User: The target is late endosomal/lysosomal adaptor and MAPK and MTOR activator 5, from Panpulmonata.

Target sequence: MEKALEKQLEETFRIPGVVGVMCVDNNGLCLGAKGNTPRGSSGSISALASQATKLSTNGTNPVICLESEHGSVLIKKNEKLTTAIYKSS

Starting minibinder: MEIIQIKIDKDGRISELRLTEKGIKSFKKGSEKMKNFVKALLNFLKDEKDGPFAGYYEKAKEKEDEIIFPDYDNN

Predicted starting complex, target first:
């Protein structure tokens, strides 16, 4: 795992309200994680982000914000990786 | 920046599945792209065995046909 990725994961994890952060490659492999992240969903996180890109008309990668009564997840994709940020409610 | 806002309640009902205004204009209710996104969303819920979405899959699958989409045709 690259040292730059590790620093980014640490910085994100320190944001108030964040309880977990995970980065996934385009094949669904977890590249790194901090805190409470459901590791079994890395493949489906990657697939969901890819489908979200197909919904966009601007050629951008939309941010997915999924909320439940127990917390939320923000999923962001770029050209190389997808980041999932888990927040407490 | 485009945001897809989704809520799932404790009964598994999915709502507020919308894009920002510019993104919304390009999709029709029931489109193949939206159907594929919903399937990917359900697979995510299936895989979330821990965390804030654990246990939602079975309920959400039962209510798959009840997902509320924004009404793009109502002016």
């Amino acid at each position: 795992m690259e040292k730059a990725l590790e620093k980014q994961l640490e910085e994100t994890f320190r944001i108030p309200g964040v309880v977990g952060v995970m980065c996934v490659d385009n094949n669904g492999l977890c590249l790194g994680a901090k805190g409470n992240t459901p590791r079994g969903s890395s493949g489906s996180i990657s697939a969901l982000a890819s489908q979200a890109t197909k919904l966009s008309t601007n050629g951008t990668n939309p941010v997915i914000c999924l909320e439940s009564e127990h917390g939320s997840v923000l999923i962001k994709k770029n050209e190389k990786l997808t980041t999932a940020i888990y927040k407490s409610s | 920046m485009e945001i897809i806002q989704i809520k799932i309640d404790k009964d598994g009902r999915i709502s507020e599945l919308r894009l920002t205004e510019k993104g919304i204009k390009s999709f029709k209710k029931g489109s193949e792209k939206m159907k594929n996104f919903v399937k990917a969303l359900l697979n995510f819920l299936k895989d979330e065995k821990d965390g804030p979405f654990a246990g939602y899959y079975e309920k959400a699958k039962e209510k798959e046909d009840e997902i509320i989409f924004p009404d793009y045709d109502n002016n």

Expert: Structures and outcomes here are computed, not measured, with each effect judged by comparing predicted interfaces.

User: What does F53L/Y56Q do to the binder in the first round?

Expert: It is predicted to bind more weakly, so the start remains the incumbent, the best design so far. Binder loop residue Phe53 lies against target Leu66, Glu67, Ser68, Ser72 and Val73; leucine keeps only Leu66 and Val73. In the binder's third helix, Gln56 merely grazes target Ser68 and His70, where tyrosine rests. Losing either ring could be responsible.

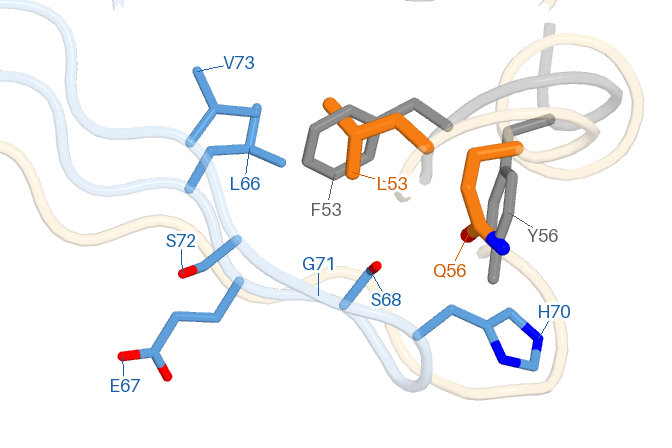
F53L/Y56Q near target Leu66, Ser68, His70 and Val73, with old side chains gray, new ones orange and target residues blue. In every panel, a dashed line is a polar contact in that particular model; the text follows the consensus of the predictions, so the two can differ.

User: What about Q5W/F53N?

Expert: Computed binding goes down, and the incumbent stays. Trp5, on the binder's first strand, touches target Cys65 and Glu67 but loses glutamine's hydrogen bond to Glu67. Binder Asn53 hardly reaches the target, and a small amide probably suits the greasy patch there poorly. Either change may contribute.

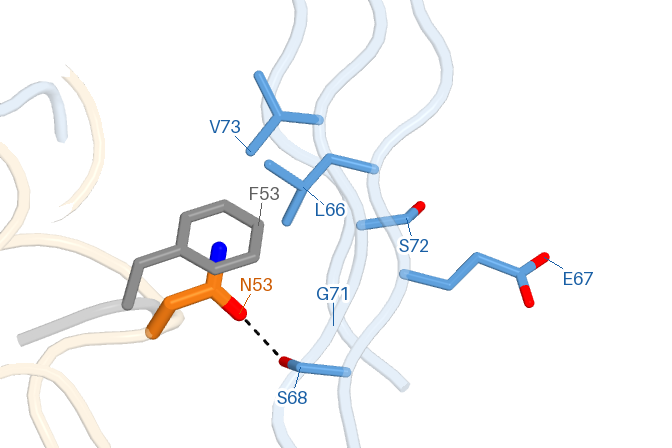
F53N beside target Leu66, Ser68 and Val73.

User: How does E32P/F44L fare?

Expert: Predicted binding is about the same, so neither change is kept. Both sit in the binder's second helix, where position 32 has no lasting target contact before or after. Phe44 covers target Ser41, Ile45, Leu48 and Leu66, while leucine reaches Ser44 and Ile45. A ring seems dispensable here.

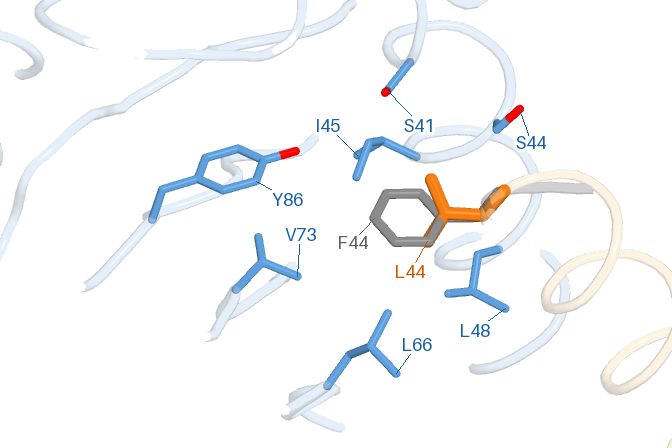
F44L among target Ser44, Ile45, Leu48 and Leu66.

User: And I4A/I6W?

Expert: This is expected to be a weaker binder and is dropped. The binder's first strand keeps its backbone hydrogen bonds to target Val63, Cys65 and Glu67. However, alanine loses the contacts with target Ala52 and Pro62, and tryptophan loses target Leu66. Strand pairing apparently benefits from side chains that fit alongside it.

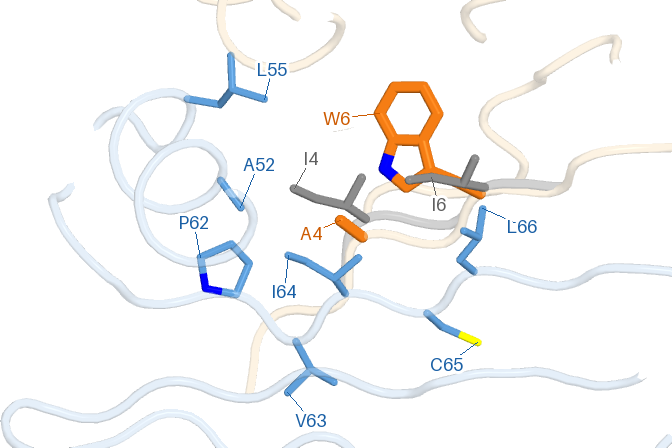
I4A/I6W near target Ala52, Pro62 and Leu66.

User: What happens with I8N?

Expert: Computed binding falls sharply, and the incumbent stands. Binder Ile8, on the first strand, pairs its backbone with target Glu67 and leans on target Ser68. Asparagine holds no steady contact, the binder shifts, and its Glu2 loses hydrogen bonds to target Ser56 and Thr60. Asparagine favors strands less than isoleucine does, which may loosen the pairing.

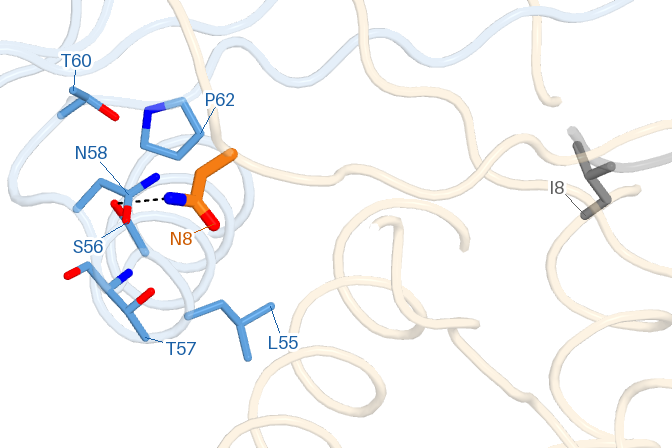
I8N, with the old binder laid onto the new pose and target Leu55, Ser56, Thr60 and Pro62 drawn.

User: What does E16I do?

Expert: It is predicted to bind more tightly and becomes the incumbent. Position 16, on the binder's second strand, has no steady target contact with either side chain. Elsewhere, binder Ile4 gains target Leu55 and binder Lys7 gains target Glu67, while binder Glu2 loses its bond to target Thr60. Isoleucine may steady the binder's sheet, but direct contacts do not explain the gain.

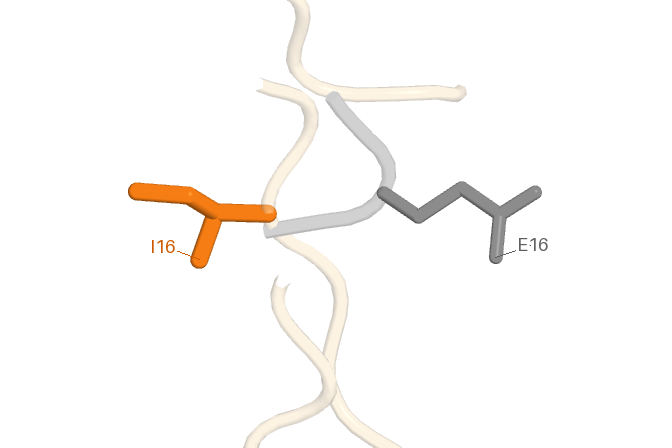
E16I, with no target residue close enough to draw.

User: What about P52F?

Expert: Computed binding is essentially unchanged, so proline stays. Binder loop residue Pro52 touches target His70, Gly71 and Tyr86, and its backbone bonds to target Ser68. Phenylalanine keeps these and adds target Val19, Ser72, Lys87 and Ser88, yet the wider coverage brings no evident benefit.

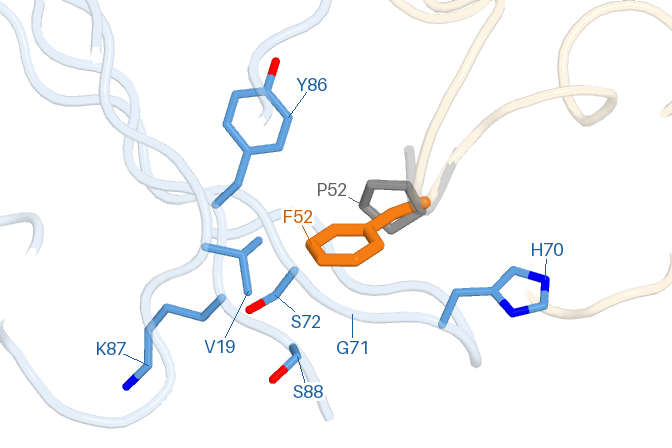
P52F beside target Val19, His70, Tyr86 and Lys87.

User: How does K22N/F44L turn out?

Expert: The pair is computed to be favorable and joins E16I in the incumbent. In the binder's first helix, Lys22 has no stable target contact, whereas Asn22 bonds to the backbone of target Ser56 and rests against Ser56 and Thr57. Binder Leu44 trades target Ile45, Leu48 and Leu66 for Ser44. The new polar contact is a plausible cause, though neither change is tested alone.

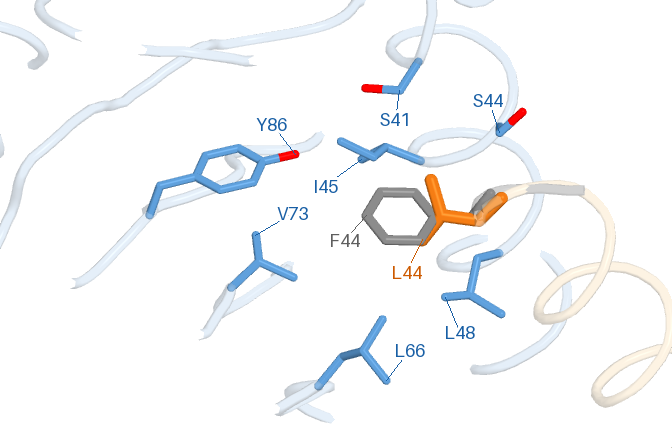
F44L near target Ser44, Ile45, Leu48 and Leu66.

User: And R18L/P52F?

Expert: The pair is predicted to be harmless but no help, and is set aside. Leu18, on the binder's second strand, brushes target Thr57, where arginine has no steady contact. Binder Phe52 again spreads beyond proline's footprint to target Val19, Ser72, Lys87 and Ser88.

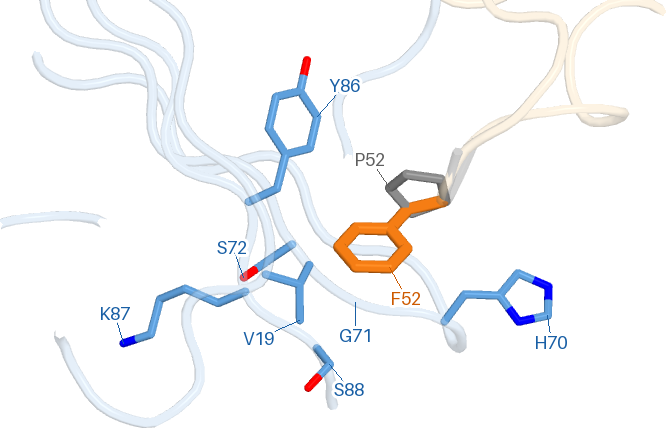
P52F among target Val19, Ser72, Tyr86 and Ser88.

User: What comes of D47Y/F53S?

Expert: The design is predicted to bind more weakly, so the incumbent holds. Asp47, in the binder's second helix, hydrogen-bonds to target Ser44, which tyrosine only skims. Binder Ser53 retains just a faint touch on target Leu66. Every replacement of binder Phe53 so far accompanies a loss, suggesting its ring matters, although each comes with another change.

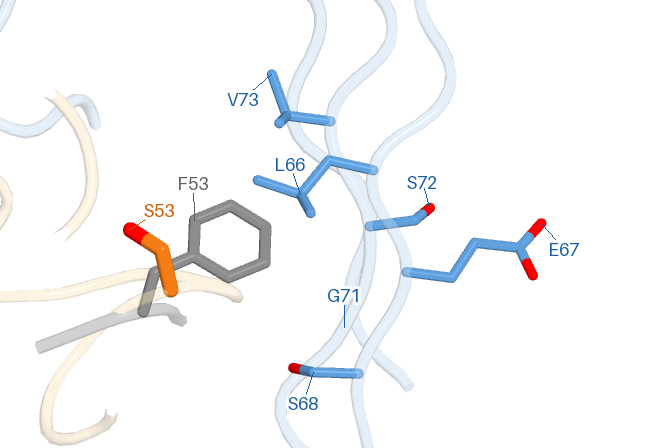
F53S beside target Leu66, Ser68 and Val73.

User: What does R18L do alone?

Expert: Predicted binding stays level, and arginine is retained. Binder Leu18 comes just within reach of target Leu55 and Thr57, probably burying too little surface to improve on an arginine that makes no lasting contact.

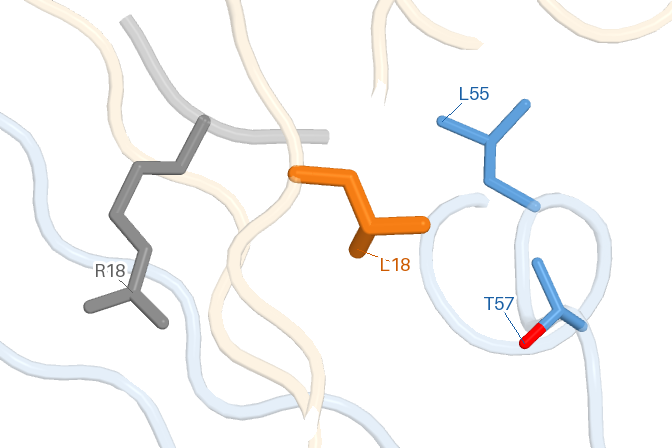
R18L near target Leu55 and Thr57.

User: And N22D?

Expert: The change is computed to be neutral and is not adopted. Binder Asn22 bonds to the backbone of target Ser56; aspartate instead bonds to the backbone of target Thr57 and stays against that residue. Either short polar side chain seems to suit this target loop.

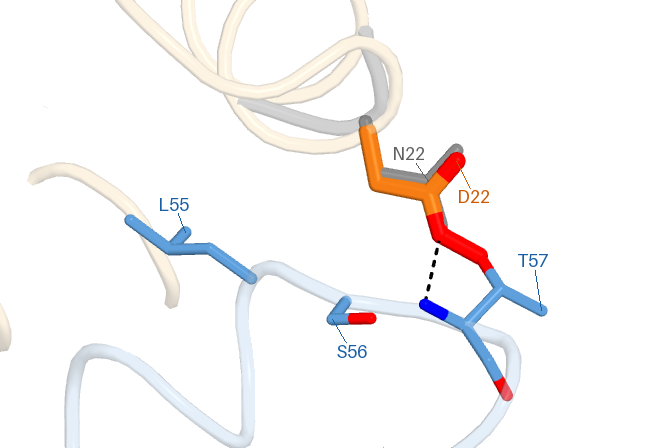
N22D beside target Leu55, Ser56 and Thr57.

User: How about E2L/L41V?

Expert: This pair is predicted to be harmful and is discarded. Glu2, on the binder's first strand, hydrogen-bonds to target Ser56, Thr57 and Thr60. Leucine's side chain cannot, leaving only the backbone pairing with target Val63. In the binder's second helix, the shorter Val41 loses target Leu66 and scarcely reaches Leu48. Both polar and hydrophobic losses may count.

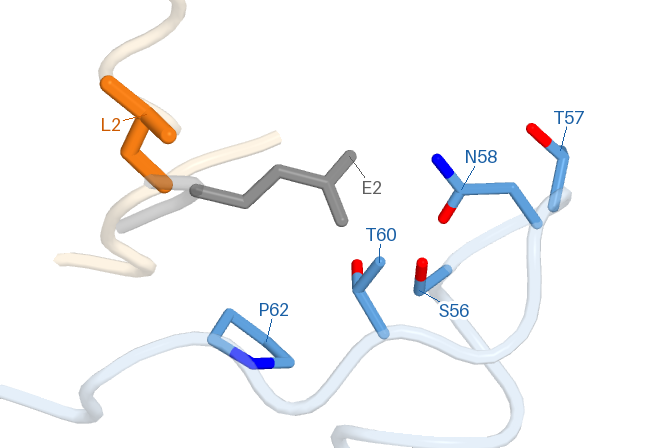
E2L near target Ser56, Thr57, Thr60 and Pro62.

User: What is the effect of I6F/M34D?

Expert: Computed binding goes down, leaving the incumbent in place. Binder Phe6 keeps isoleucine's strand pairing and contact with target Leu66, while binder position 34 only grazes target Leu55 either way. The contacts offer little explanation; aspartate might destabilize the binder's second helix.

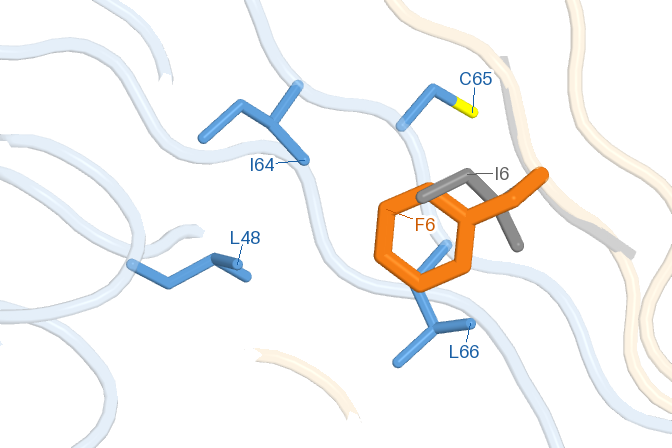
I6F beside target Leu48, Cys65 and Leu66.

User: What about M1F/E2H?

Expert: It is expected to be a weaker binder and is not kept. The binder's terminal Met1 rests on target Val63, while phenylalanine finds no steady partner. Binder His2 keeps target Pro62 and the Val63 pairing but loses the bonds to target Ser56, Thr57 and Thr60. This again points to glutamate's polar network without isolating it.

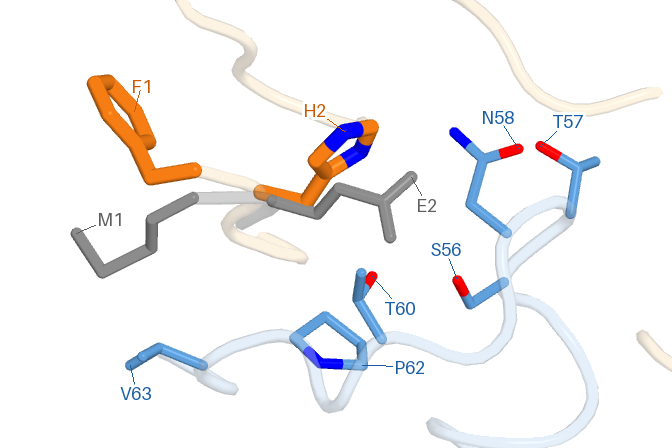
M1F/E2H near target Ser56, Thr57, Pro62 and Val63.

User: How does D47E/P52F fare?

Expert: Computed binding goes up, and both changes enter the incumbent. Binder Glu47 gives up aspartate's bond to target Ser44, while binder Phe52 adds target Ser72 and Lys87 to proline's contacts. Nearby, binder Asp50 gains target Arg39, and binder Leu44 gains target Leu66. Since P52F brings no gain in earlier rounds, Glu47 or the combination may help the loop settle.

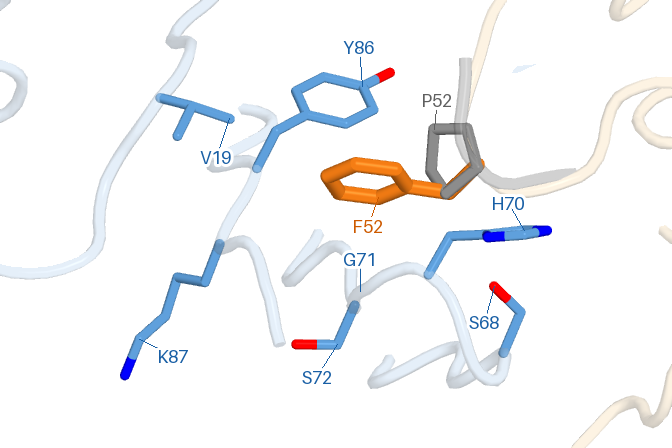
P52F among target His70, Ser72, Tyr86 and Lys87.

User: And N43L/F52I?

Expert: The pair is computed to be unfavorable, so the incumbent stays. Leu43, in the binder's second helix, sits more fully against target Ser44 than asparagine does. Binder Ile52 loses target Lys87, and binder Glu2 loses some contact with target Ser56 and Thr57. Isoleucine may fit less well than a flat ring, but the changes cannot be separated.

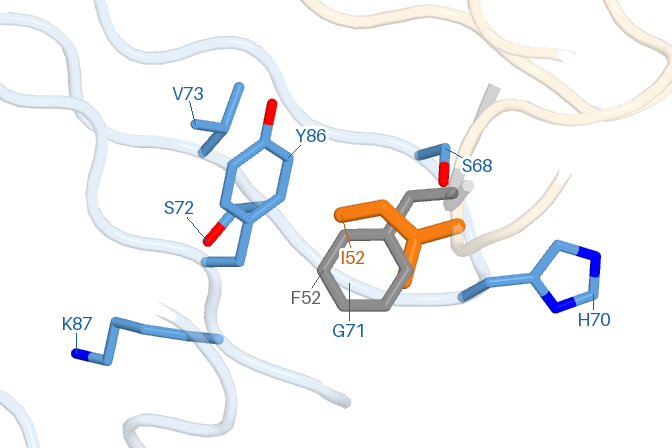
F52I beside target His70, Tyr86 and Lys87.

User: What does E21D/F52P do?

Expert: It is predicted to bind more weakly and is dropped. Asp21, in the binder's first helix, loses the bond that Glu21's backbone makes to target Thr57. Restoring binder Pro52 gives up that position's contacts with target Ser72 and Lys87. Either loss could matter.

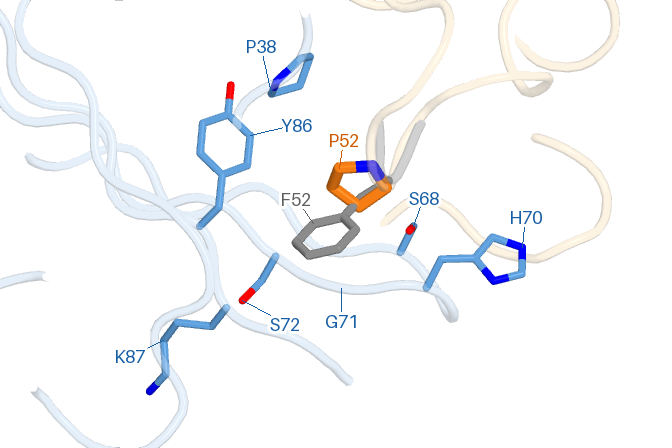
F52P near target His70, Ser72, Tyr86 and Lys87.

User: Which design is best overall, and what does this target want from a binder?

Expert: The best carries E16I/K22N/F44L/D47E/P52F and is predicted to bind far more tightly than the start, with a confidently modelled interface.

Its sequence: MEIIQIKIDKDGRISILRLTENGIKSFKKGSEKMKNFVKALLNLLKEEKDGFFAGYYEKAKEKEDEIIFPDYDNN

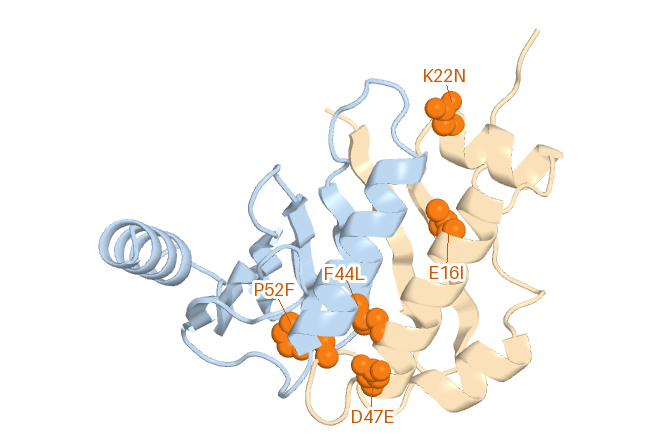
The whole final complex, with the target pale blue, the binder pale orange and side chains that differ from the start as orange spheres.

The predictions favor a binder strand that pairs with target Val63, Cys65 and Glu67, carrying isoleucine at binder positions 4, 6 and especially 8. The target's Ser56 and Thr57 loop suits hydrogen-bonding partners: glutamate at binder position 2 and asparagine or aspartate at 22.

Along the binder's second helix, hydrophobic Phe37, Ala40, Leu41 and Leu44 cover the surface around target Leu48, and position 44 needs no ring. In the following loop, the predictions favor binder Phe53 against target Leu66 and Val73, with binder Tyr56 nearby on target His70. Binder Phe52 lies against target Tyr86, but comes with a predicted gain only alongside binder Glu47. Away from the interface, isoleucine is favored over glutamate at binder position 16.

The clearest thing to avoid is asparagine at binder position 8. Paired changes also argue against shrinking the binder's Phe53, Ile4 or Leu41, enlarging its Ile6, or removing the hydrogen bonds of its Glu2. Extra contact alone does not reliably raise computed binding.